Substitutions in a nanobody directed at a phage head closure protein

The target was a phage head closure protein from Betaproteobacteria, possibly a single domain of it, and the binder was a 125-residue nanobody. All structures and binding outcomes here were computed, and none had experimental support.

Target sequence: MLAAGRLNQRVTLQAKTVTRGAGGEEVPAWADVAPTWAEVEPLRGREFFAAQGAQYACDVKVRMRYRADIAVGKPLILHAGEWRELRIVWRGQPHDVTSVIEVRGGREAIELLCVAGVRDGR

Starting nanobody: QVQLVESGGGLVQTGGSLRLSCAASGRTFDVRMYGWFRQAPGKEREFVSSIFRYSGRTFYANSVKGRFTISRDNAKNTVYLQMNSLKAEDTAVYYCAATRFVVGPINLPSTYDYWGQGTQVTVSS

The predicted pose of the binder on its target:
Amino acid sequence: MLAAGRLNQRVTLQAKTVTRGAGGEEVPAWADVAPTWAEVEPLRGREFFAAQGAQYACDVKVRMRYRADIAVGKPLILHAGEWRELRIVWRGQPHDVTSVIEVRGGREAIELLCVAGVRDGR
Amino acid sequence: QVQLVESGGGLVQTGGSLRLSCAASGRTFDVRMYGWFRQAPGKEREFVSSIFRYSGRTFYANSVKGRFTISRDNAKNTVYLQMNSLKAEDTAVYYCAATRFVVGPINLPSTYDYWGQGTQVTVSS
């Protein structure tokens, strides 16, 4: 159970979108979808290891209440009627989401495995 | 589909430097992470380094930390591997790799969807 008091960090959910550059080419952009409250667990640079020799990228775990607009498994979020790549912004820094896990089943909470950027990579 | 073409390999003496490039084309918009792997004769392909396309976060195999630097130029859809202080053990074919989703470990070839043809790096004394 994800207790409400543990959800004390503000994150912004973003969806990858497309704009047009000066030459008409598609250019990636990120649209804010929603702010949300979350529990954020920094992992001090240690990668999450699921098996011997395997190295998973994870700098930060982010837990929030279940949302039907975020897919479980692949990091996708519903935006403008379409499933788009999901990332989050926390403390002004974009974080890549590598995995979305439903916690305990029963549609109560999700956990995002995230990789922090080295700087603002808008 | 994404196509990857490596360049910059060659013959270099121990202690020397090389810079590898990997030019990406096609649907590069969908790429989330690039990686470098290498394969010496008679050995399995091993992880060298990876970089997340948008965040710029990097990862390195222990054997290359402090000597190799991965970087990317998203405007040119190009990934680089700067290799310094080269040793004989760095001799291998170097492969560029890319994936649309990072589902699985970053250090395993099975995580990556697209591969280049490779470029030979030979380090001699």
């Amino acid at each position: 159970m994800l207790a409400a008091g543990r959800l004390n960090q503000r994150v912004t959910l973003q969806a990858k979108t497309v704009t047009r550059g000066a030459g008409g080419e598609e250019v990636p952009a990120w649209a804010d979808v929603a702010p949300t409250w979350a529990e954020v667990e920094p992992l001090r640079g240690r990668e999450f290891f699921a098996a011997q020799g395997a190295q998973y990228a994870c700098d930060v775990k982010v837990r929030m209440r279940y949302r039907a607009d975020i897919a479980v498994g692949k990091p996708l979020i519903l935006h403008a009627g379409e499933w788009r790549e999901l990332r989050i912004v926390w403390r002004g820094q974009p974080h890549d989401v590598t995995s979305v896990i439903e916690v305990r089943g029963g549609r109560e909470a999700i956990e995002l495995l995230c990789v922090a950027g080295v700087r603002d990579g808008r | 589909q994404v196509q990857l073409v490596e360049s910059g390999g060659g013959l270099v003496q121990t202690g020397g430097s090389l810079r590898l490039s990997c030019a990406a084309s096609g649907r590069t918009f969908d790429v989330r992470m690039y990686g470098w792997f290498r394969q010496a004769p008679g050995k399995e392909r091993e992880f060298v380094s990876s970089i997340f396309r948008y965040s710029g976060r990097t990862f390195y195999a222990n054997s290359v930390k402090g000597r190799f630097t991965i970087s990317r130029d998203n405007a040119k859809n190009t990934v680089y591997l700067q290799m310094n202080s080269l040793k004989a053990e760095d001799t291998a074919v170097y492969y560029c790799a890319a994936t649309r989703f990072v589902v699985g470990p970053i250090n395993l070839p099975s995580t990556y969807d697209y591969w280049g043809q490779g470029t030979q790096v030979t380090v001699s004394s």

The site lay mainly on target strands, around Gly53 to Asp59 and Asp96 to Thr98, with neighbouring loops and a patch near Lys16. All three of the nanobody's CDR loops reached it. Residues were numbered sequentially along each chain, without an antibody numbering scheme. Each candidate was built on the current lead, initially the starting nanobody, and compared with it.

Phe29 to His with Arg32 to Ile, both in CDR1, likely disfavored complex formation by a wide margin. No reliable pose emerged. Phe29 had rested against target Lys16, Val18 and Pro28, while Arg32 had formed a salt bridge with target Asp96 and hydrogen bonds to the backbone of Leu86 and Val97. Isoleucine's side chain can do neither, a plausible cost, though the two substitutions were not separated.

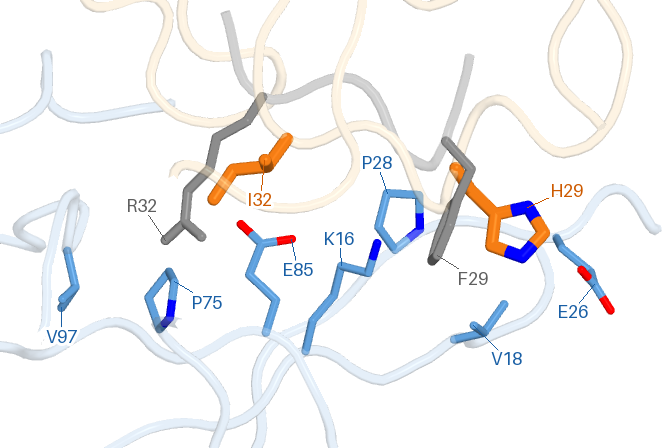
Phe29 to His and Arg32 to Ile near target Lys16, Val18, Glu85 and Val97, with old side chains gray, new ones orange and target residues blue. The close-ups each come from a single predicted structure, whose polar contacts are dashed; only those that persist from model to model count as bonds in the text.

It seemed from the prediction that Phe29 to Asp, with Tyr54 to Ser and Arg57 to Ser in CDR2, was strongly unfavorable to binding. The model could not place this candidate with confidence. Both aromatic rings had lain against target Lys16 and Pro28, and Arg57 had paired with target Asp59 while leaning on Val115. Serine is short and uncharged, so losing that pairing may have contributed.

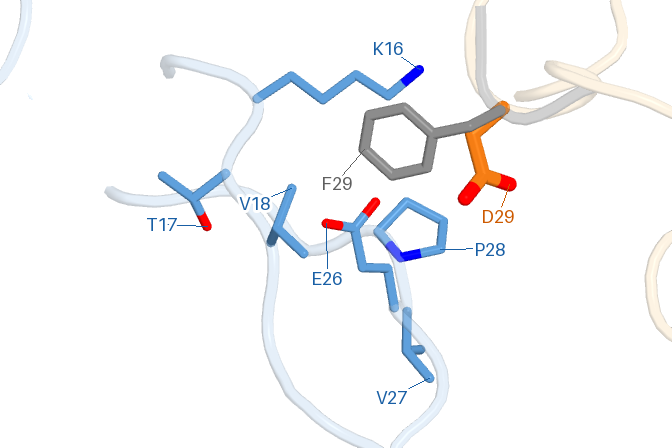
Phe29 to Asp, laid onto the earlier pose, near target Lys16, Val18 and Pro28.

Introducing Arg32 to Tyr, Ser55 to Thr and, in CDR3, Pro105 to Thr was predicted to lower binding sharply. The pose became uncertain. Position 32 again lost its positive charge. Ser55 had hydrogen-bonded to target Asp96 and the backbone of Val118, and Pro105 had sat against target Ala54 and Tyr56. Threonine added a branch at one position and removed a rigid ring at the other.

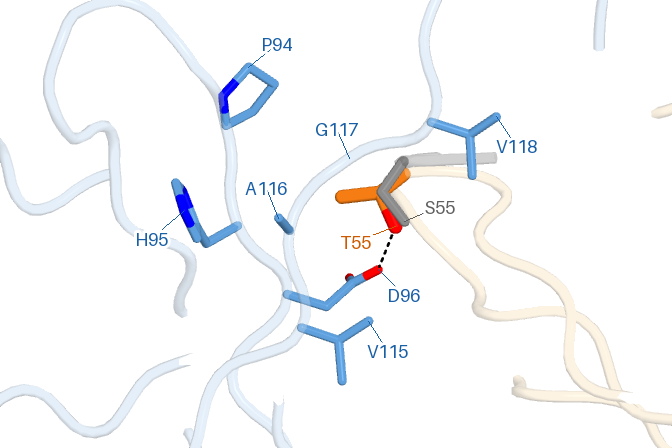
Ser55 to Thr near target Asp96, Gly117 and Val118.

Versus the current lead, the candidate with Ser55 to Leu, Gly56 to Trp and Ile106 to Asn was expected to bind far worse. It found no dependable pose. Ser55 and Gly56 had both been next to target Val118, where much larger side chains may have crowded CDR2. Ile106 had lain along target Gln55, backbone bonded to backbone, and asparagine offered less nonpolar surface there.

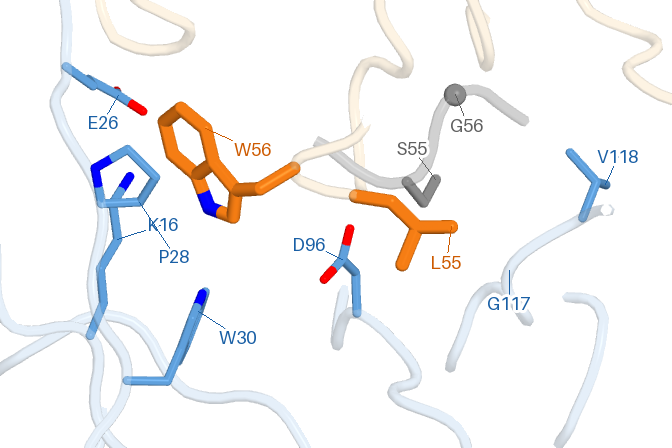
Ser55 to Leu and Gly56 to Trp near target Asp96, Gly117 and Val118.

Under Arg57 to Leu, Arg100 to His and Phe101 to Thr, predicted binding was worse, and the pose was unresolved. Leucine could not keep the salt bridge from Arg57 to target Asp59. In CDR3, Arg100 had only grazed target Glu85, while Phe101 had rested on target Lys74, which the smaller threonine would probably cover less well.

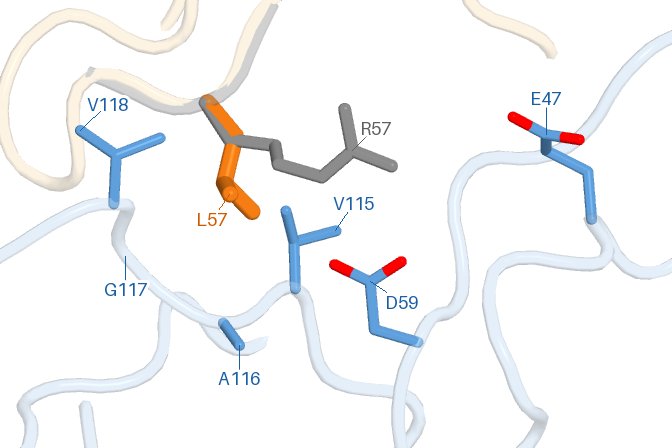
Arg57 to Leu, laid onto the earlier pose, near target Asp59 and Val115.

As far as predicted binding went, Arg32 to Lys, Phe101 to Leu and Val102 to Ile were together beneficial. Lys32 formed a salt bridge with target Glu85, where arginine had used Asp96, and kept the hydrogen bond to the Val97 backbone. Leu101 lay against target Pro75 as well as Lys74, and Ile102 stayed on target Thr98. Preserving charge and hydrophobic character while changing shape may have improved the fit. This candidate became the current lead, and all three substitutions were carried forward.

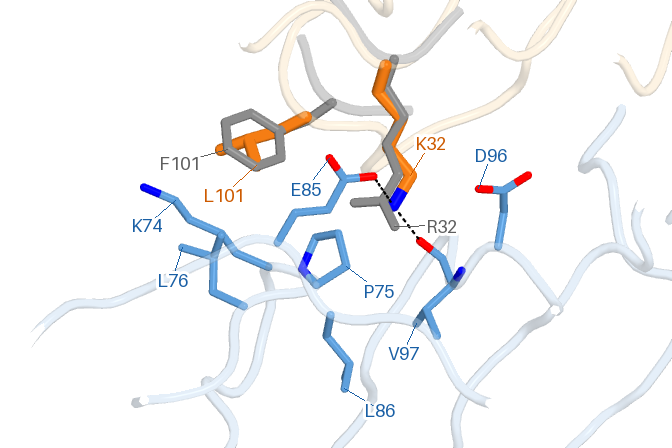
Arg32 to Lys and Phe101 to Leu near target Lys74, Pro75, Glu85, Asp96 and Val97.

Phe52 to Asn with Ser55 to His likely disfavored complex formation heavily. No trustworthy placement was found. The ring of Phe52, in CDR2, had covered target Asp96, Thr98 and Val115, a surface that a small amide would struggle to span. Histidine also put a ring where the small Ser55 had hydrogen-bonded to Asp96.

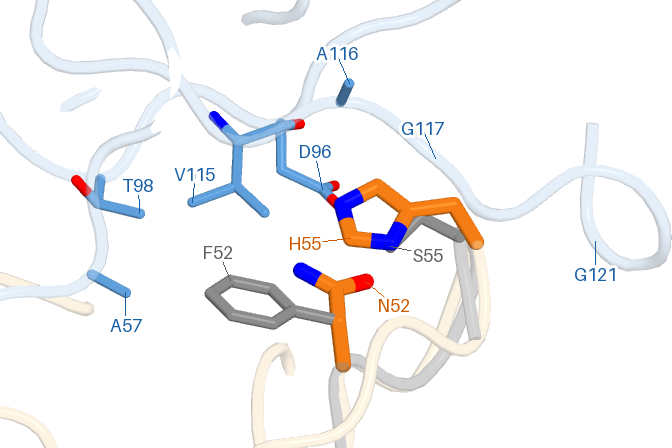
Phe52 to Asn and Ser55 to His, laid onto the earlier pose, near target Asp96, Thr98 and Val115.

It seemed that Phe59 to Leu, Val103 to Leu and Asn107 to Arg, placed in the current lead, were very unfavorable to modelled binding. The pose was left in doubt. Phe59, in CDR2, had contacted target Phe48, Ala57 and Val115, whereas Val103 had only brushed target Gly73 and Thr98. Asn107, in CDR3, had hydrogen-bonded to the backbone of target Gly53 and Gln55, a close approach that probably suited a short amide better than arginine.

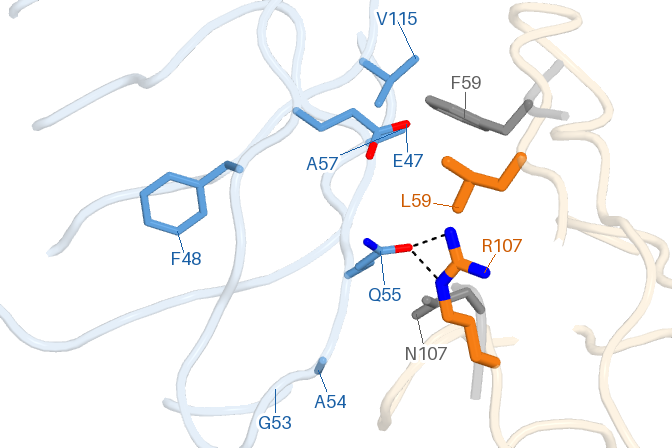
Asn107 to Arg and Phe59 to Leu near target Phe48, Gly53, Gln55 and Ala57.

Introducing Arg57 to Asn, Gly104 to Leu and Pro105 to Phe was expected to weaken binding greatly. The complex could not be modelled reliably. Arg57 had reached target Asp59 and the backbone of Ala116, and asparagine lacked both its length and its charge. Gly104 and Pro105 had run past target Tyr56, where two bulky replacements may have disturbed the path of CDR3.

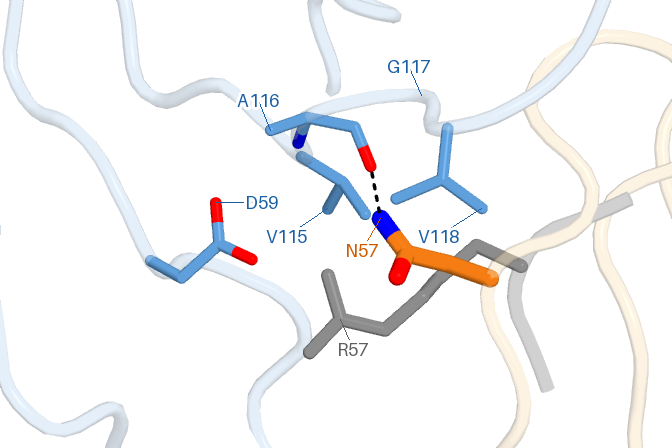
Arg57 to Asn near target Asp59, Val115 and Ala116.

Versus the current lead, Ser55 to Thr, Phe59 to Val and Leu101 to Met gave worse predicted binding. The nanobody shifted. Thr55 touched target Gly117 but lacked serine's hydrogen bonds to Asp96 and Val118. Val59 only skimmed target Gln55, leaving the patch that phenylalanine had covered, and Met101 moved from target Lys74 and Pro75 to Glu85. Binder Lys32 gained a salt bridge with target Asp96, but this and other new contacts apparently did not offset the losses.

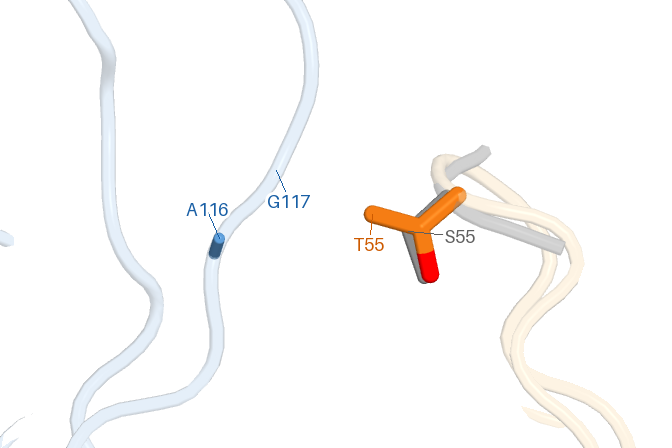
Ser55 to Thr, with the old binder laid onto the new pose, near target Ala116 and Gly117.

Under Phe29 to Ser and Val103 to Gly, modelled binding was better. The pose shifted here too. Ser29 made no lasting contact, giving up target Lys16, Val18 and Glu26, so the aromatic ring proved dispensable in this pairing. Gly103 lightly touched target Gly73 to Pro75, Thr98 and Ser99, and its neighbour Gly104 gained a backbone hydrogen bond with Thr98. Removing the valine side chain may have let CDR3 settle closer to that strand. Binder Lys32 lost its bond to target Val97 but now paired with both Glu85 and Asp96. Both substitutions passed into the new current lead.

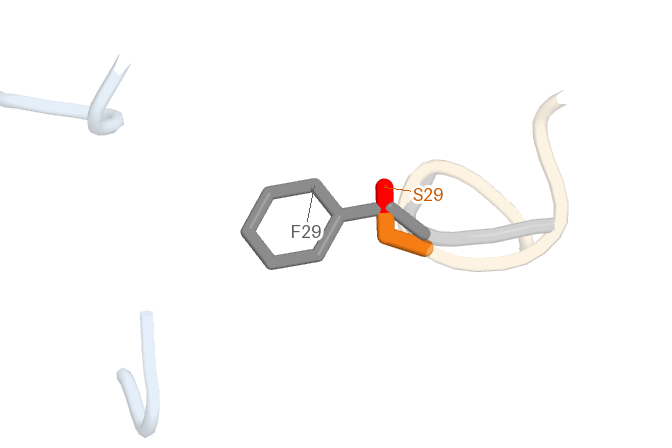
Phe29 to Ser, with the old binder laid onto the new pose and no target residue close enough to be drawn.

For predicted binding, Gly104 to Thr with Asn107 to Thr was highly detrimental. No convincing pose remained. Gly104 had bonded to the backbone of target Thr98, and a branched side chain may have obstructed that approach. At position 107, threonine was polar but probably too short to reproduce asparagine's bonds to target Gly53 and Gln55.

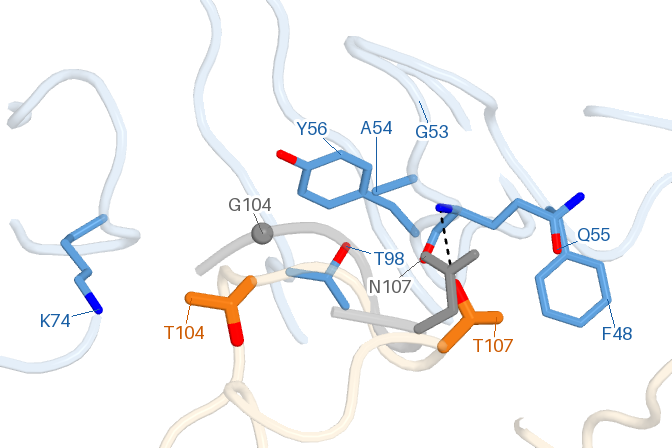
Asn107 to Thr and Gly104 to Thr near target Gly53, Gln55 and Thr98.

Phe59 to Trp, Gly103 to Thr and Pro105 to Tyr likely disfavored complex formation strongly, and the placement was unreliable. Each enlarged a residue already near the target: Phe59 at Ala57, Gly103 between Pro75 and Thr98, and Pro105 at Ala54 and Tyr56. Crowding was a reasonable inference, but it could not be assigned to one position.

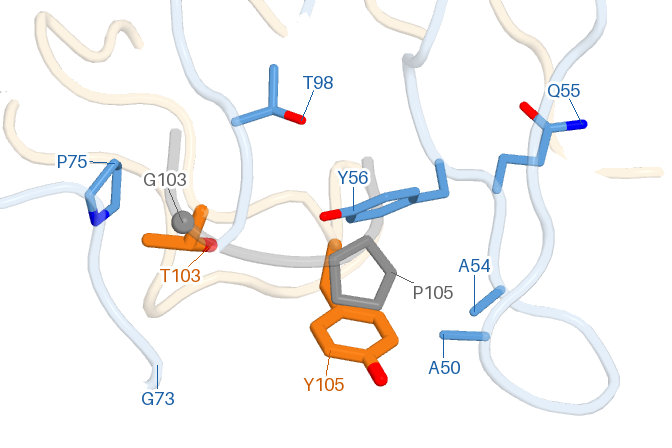
Pro105 to Tyr and Gly103 to Thr near target Ala54, Tyr56, Pro75 and Thr98.

The prediction suggested that Phe59 to Leu with Gly104 to Pro was markedly unfavorable to binding. The model settled on no clear pose. Leucine removed the flat ring that had met target Ala57. Proline restricts the backbone and has no amide hydrogen, either of which could have upset the bond between Gly104 and target Thr98.

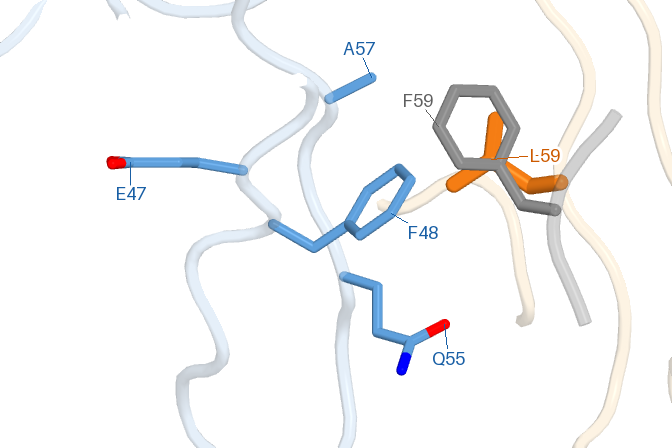
Phe59 to Leu near target Phe48, Gln55 and Ala57.

Introducing Phe59 to Asp and Pro105 to Asp was computed to reduce binding steeply. The binding position became indeterminate. The original residues had made nonpolar contacts with target Ala57, Ala54 and Tyr56. Burying carboxylates there would probably cost their hydration, and those residues offered no positive charge in return.

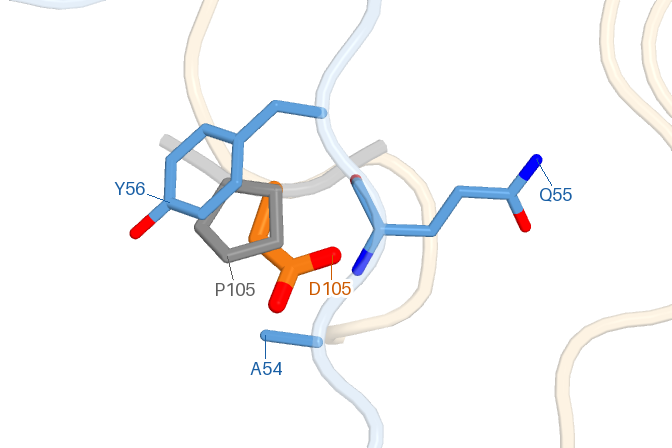
Pro105 to Asp, laid onto the earlier pose, near target Ala54, Gln55 and Tyr56.

Against the current lead, the candidate with Ser55 to Glu, Ile102 to Thr and Asn107 to Asp was predicted to bind much worse. It had no credible pose. Ser55 by then only grazed target Gly117, while Ile102 lay against target Thr98. Aspartate kept the shape of Asn107 but lost its side-chain hydrogen bond donor, which probably mattered opposite the backbone of target Gly53 and Gln55.

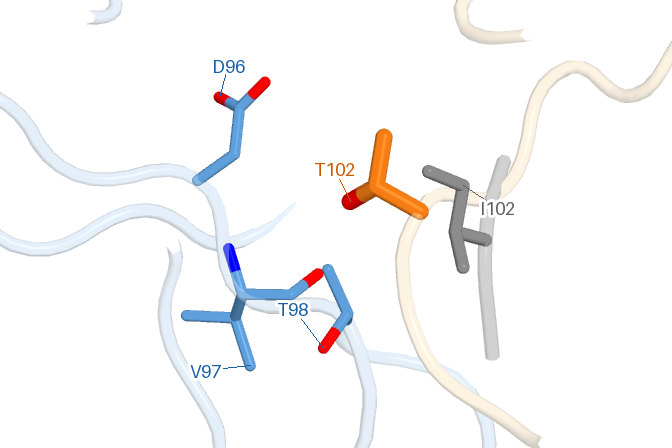
Ile102 to Thr, laid onto the earlier pose, near target Asp96, Val97 and Thr98.

Under Lys32 to His and Ile102 to Ser, expected binding was far worse. In a shifted pose, His32 hydrogen-bonded to target Glu85 and touched Asp96, but lysine's salt bridges were gone, consistent with histidine being mostly neutral. Ser102 left target Thr98, and binder Leu101 came away from target Pro75 and Glu85. New hydrogen bonds from binder Ser29 to target Lys16 and Glu26 apparently did not compensate.

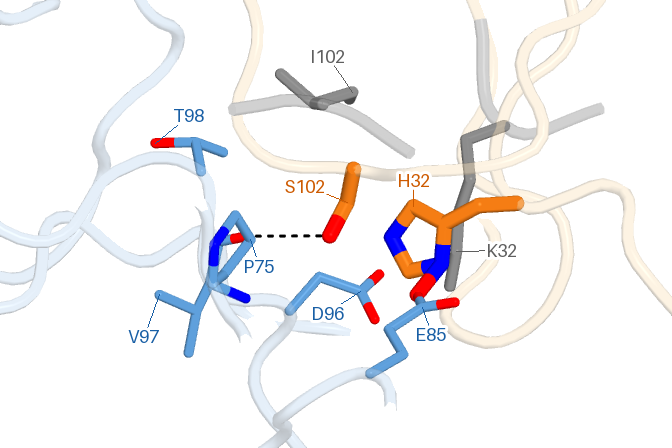
Lys32 to His and Ile102 to Ser near target Glu85, Asp96 and Thr98.

As far as computed binding went, Tyr54 to Asn with Thr99 to Val was beneficial. Tyr54 had rested on target Val118 and Arg119, whereas Asn54 only brushed Val118. Position 99, in CDR3, had no persistent target contact before or after. The contacts did not explain the gain. Both substitutions were kept.

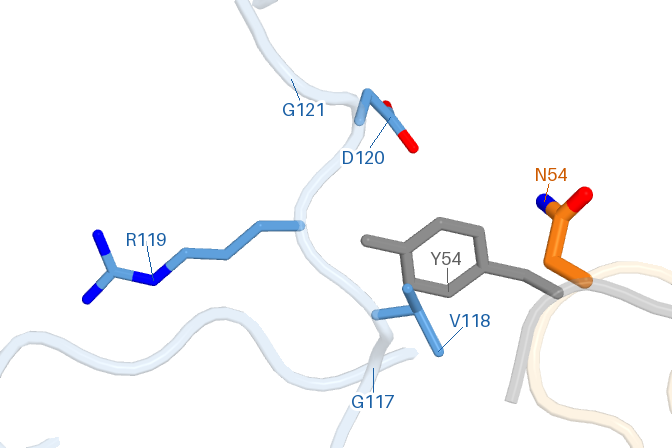
Tyr54 to Asn near target Gly117, Val118 and Arg119.

That candidate was the best overall, with a confidently modelled interface and far better predicted binding than the start. It carried Phe29 to Ser, Arg32 to Lys, Tyr54 to Asn, Thr99 to Val, Phe101 to Leu, Val102 to Ile and Val103 to Gly.

Final nanobody: QVQLVESGGGLVQTGGSLRLSCAASGRTSDVKMYGWFRQAPGKEREFVSSIFRNSGRTFYANSVKGRFTISRDNAKNTVYLQMNSLKAEDTAVYYCAAVRLIGGPINLPSTYDYWGQGTQVTVSS

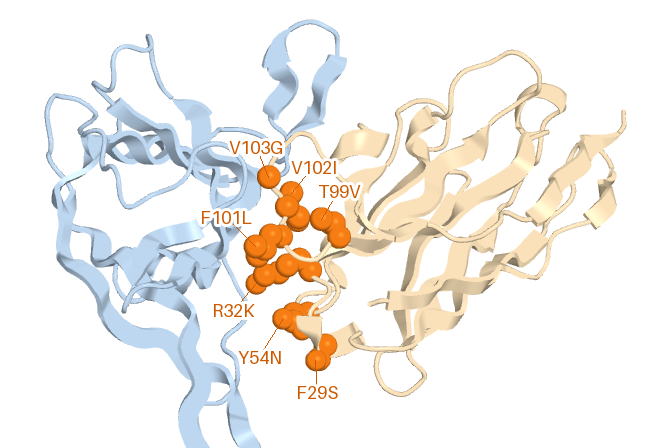
The final complex, with the target pale blue, the binder pale orange and side chains that differ from the start as orange spheres.

The predictions favored a CDR3 lying close along the target's strands, although substitutions always came in groups and no single preference was isolated. That meant hydrophobic Leu101 against target Leu76 and Glu85, Ile102 against Thr98, and glycines at 103 and 104 bonding to the Thr98 backbone. Further along, it meant compact Pro105 on target Ala54 and Tyr56, Ile106 along Gln55, and the amide of Asn107 facing the Gly53 and Gln55 backbone.

Around this loop, the models favored phenylalanines at binder positions 52 and 59 beside target Ala57, and positive side chains opposite target acids: Lys32 for Glu85 and Asp96, and Arg57 for Asp59. Binder Lys65 with target Glu47 and binder Asp113 with target Lys74 added salt bridges that no substitution tested. Aromatic rings at 29 and 54 were dispensable. The predictions argued against removing the charge at 32 or 57, enlarging Ser55 or the CDR3 glycines, making position 102 polar, or replacing Phe52, Phe59, Pro105 or Asn107.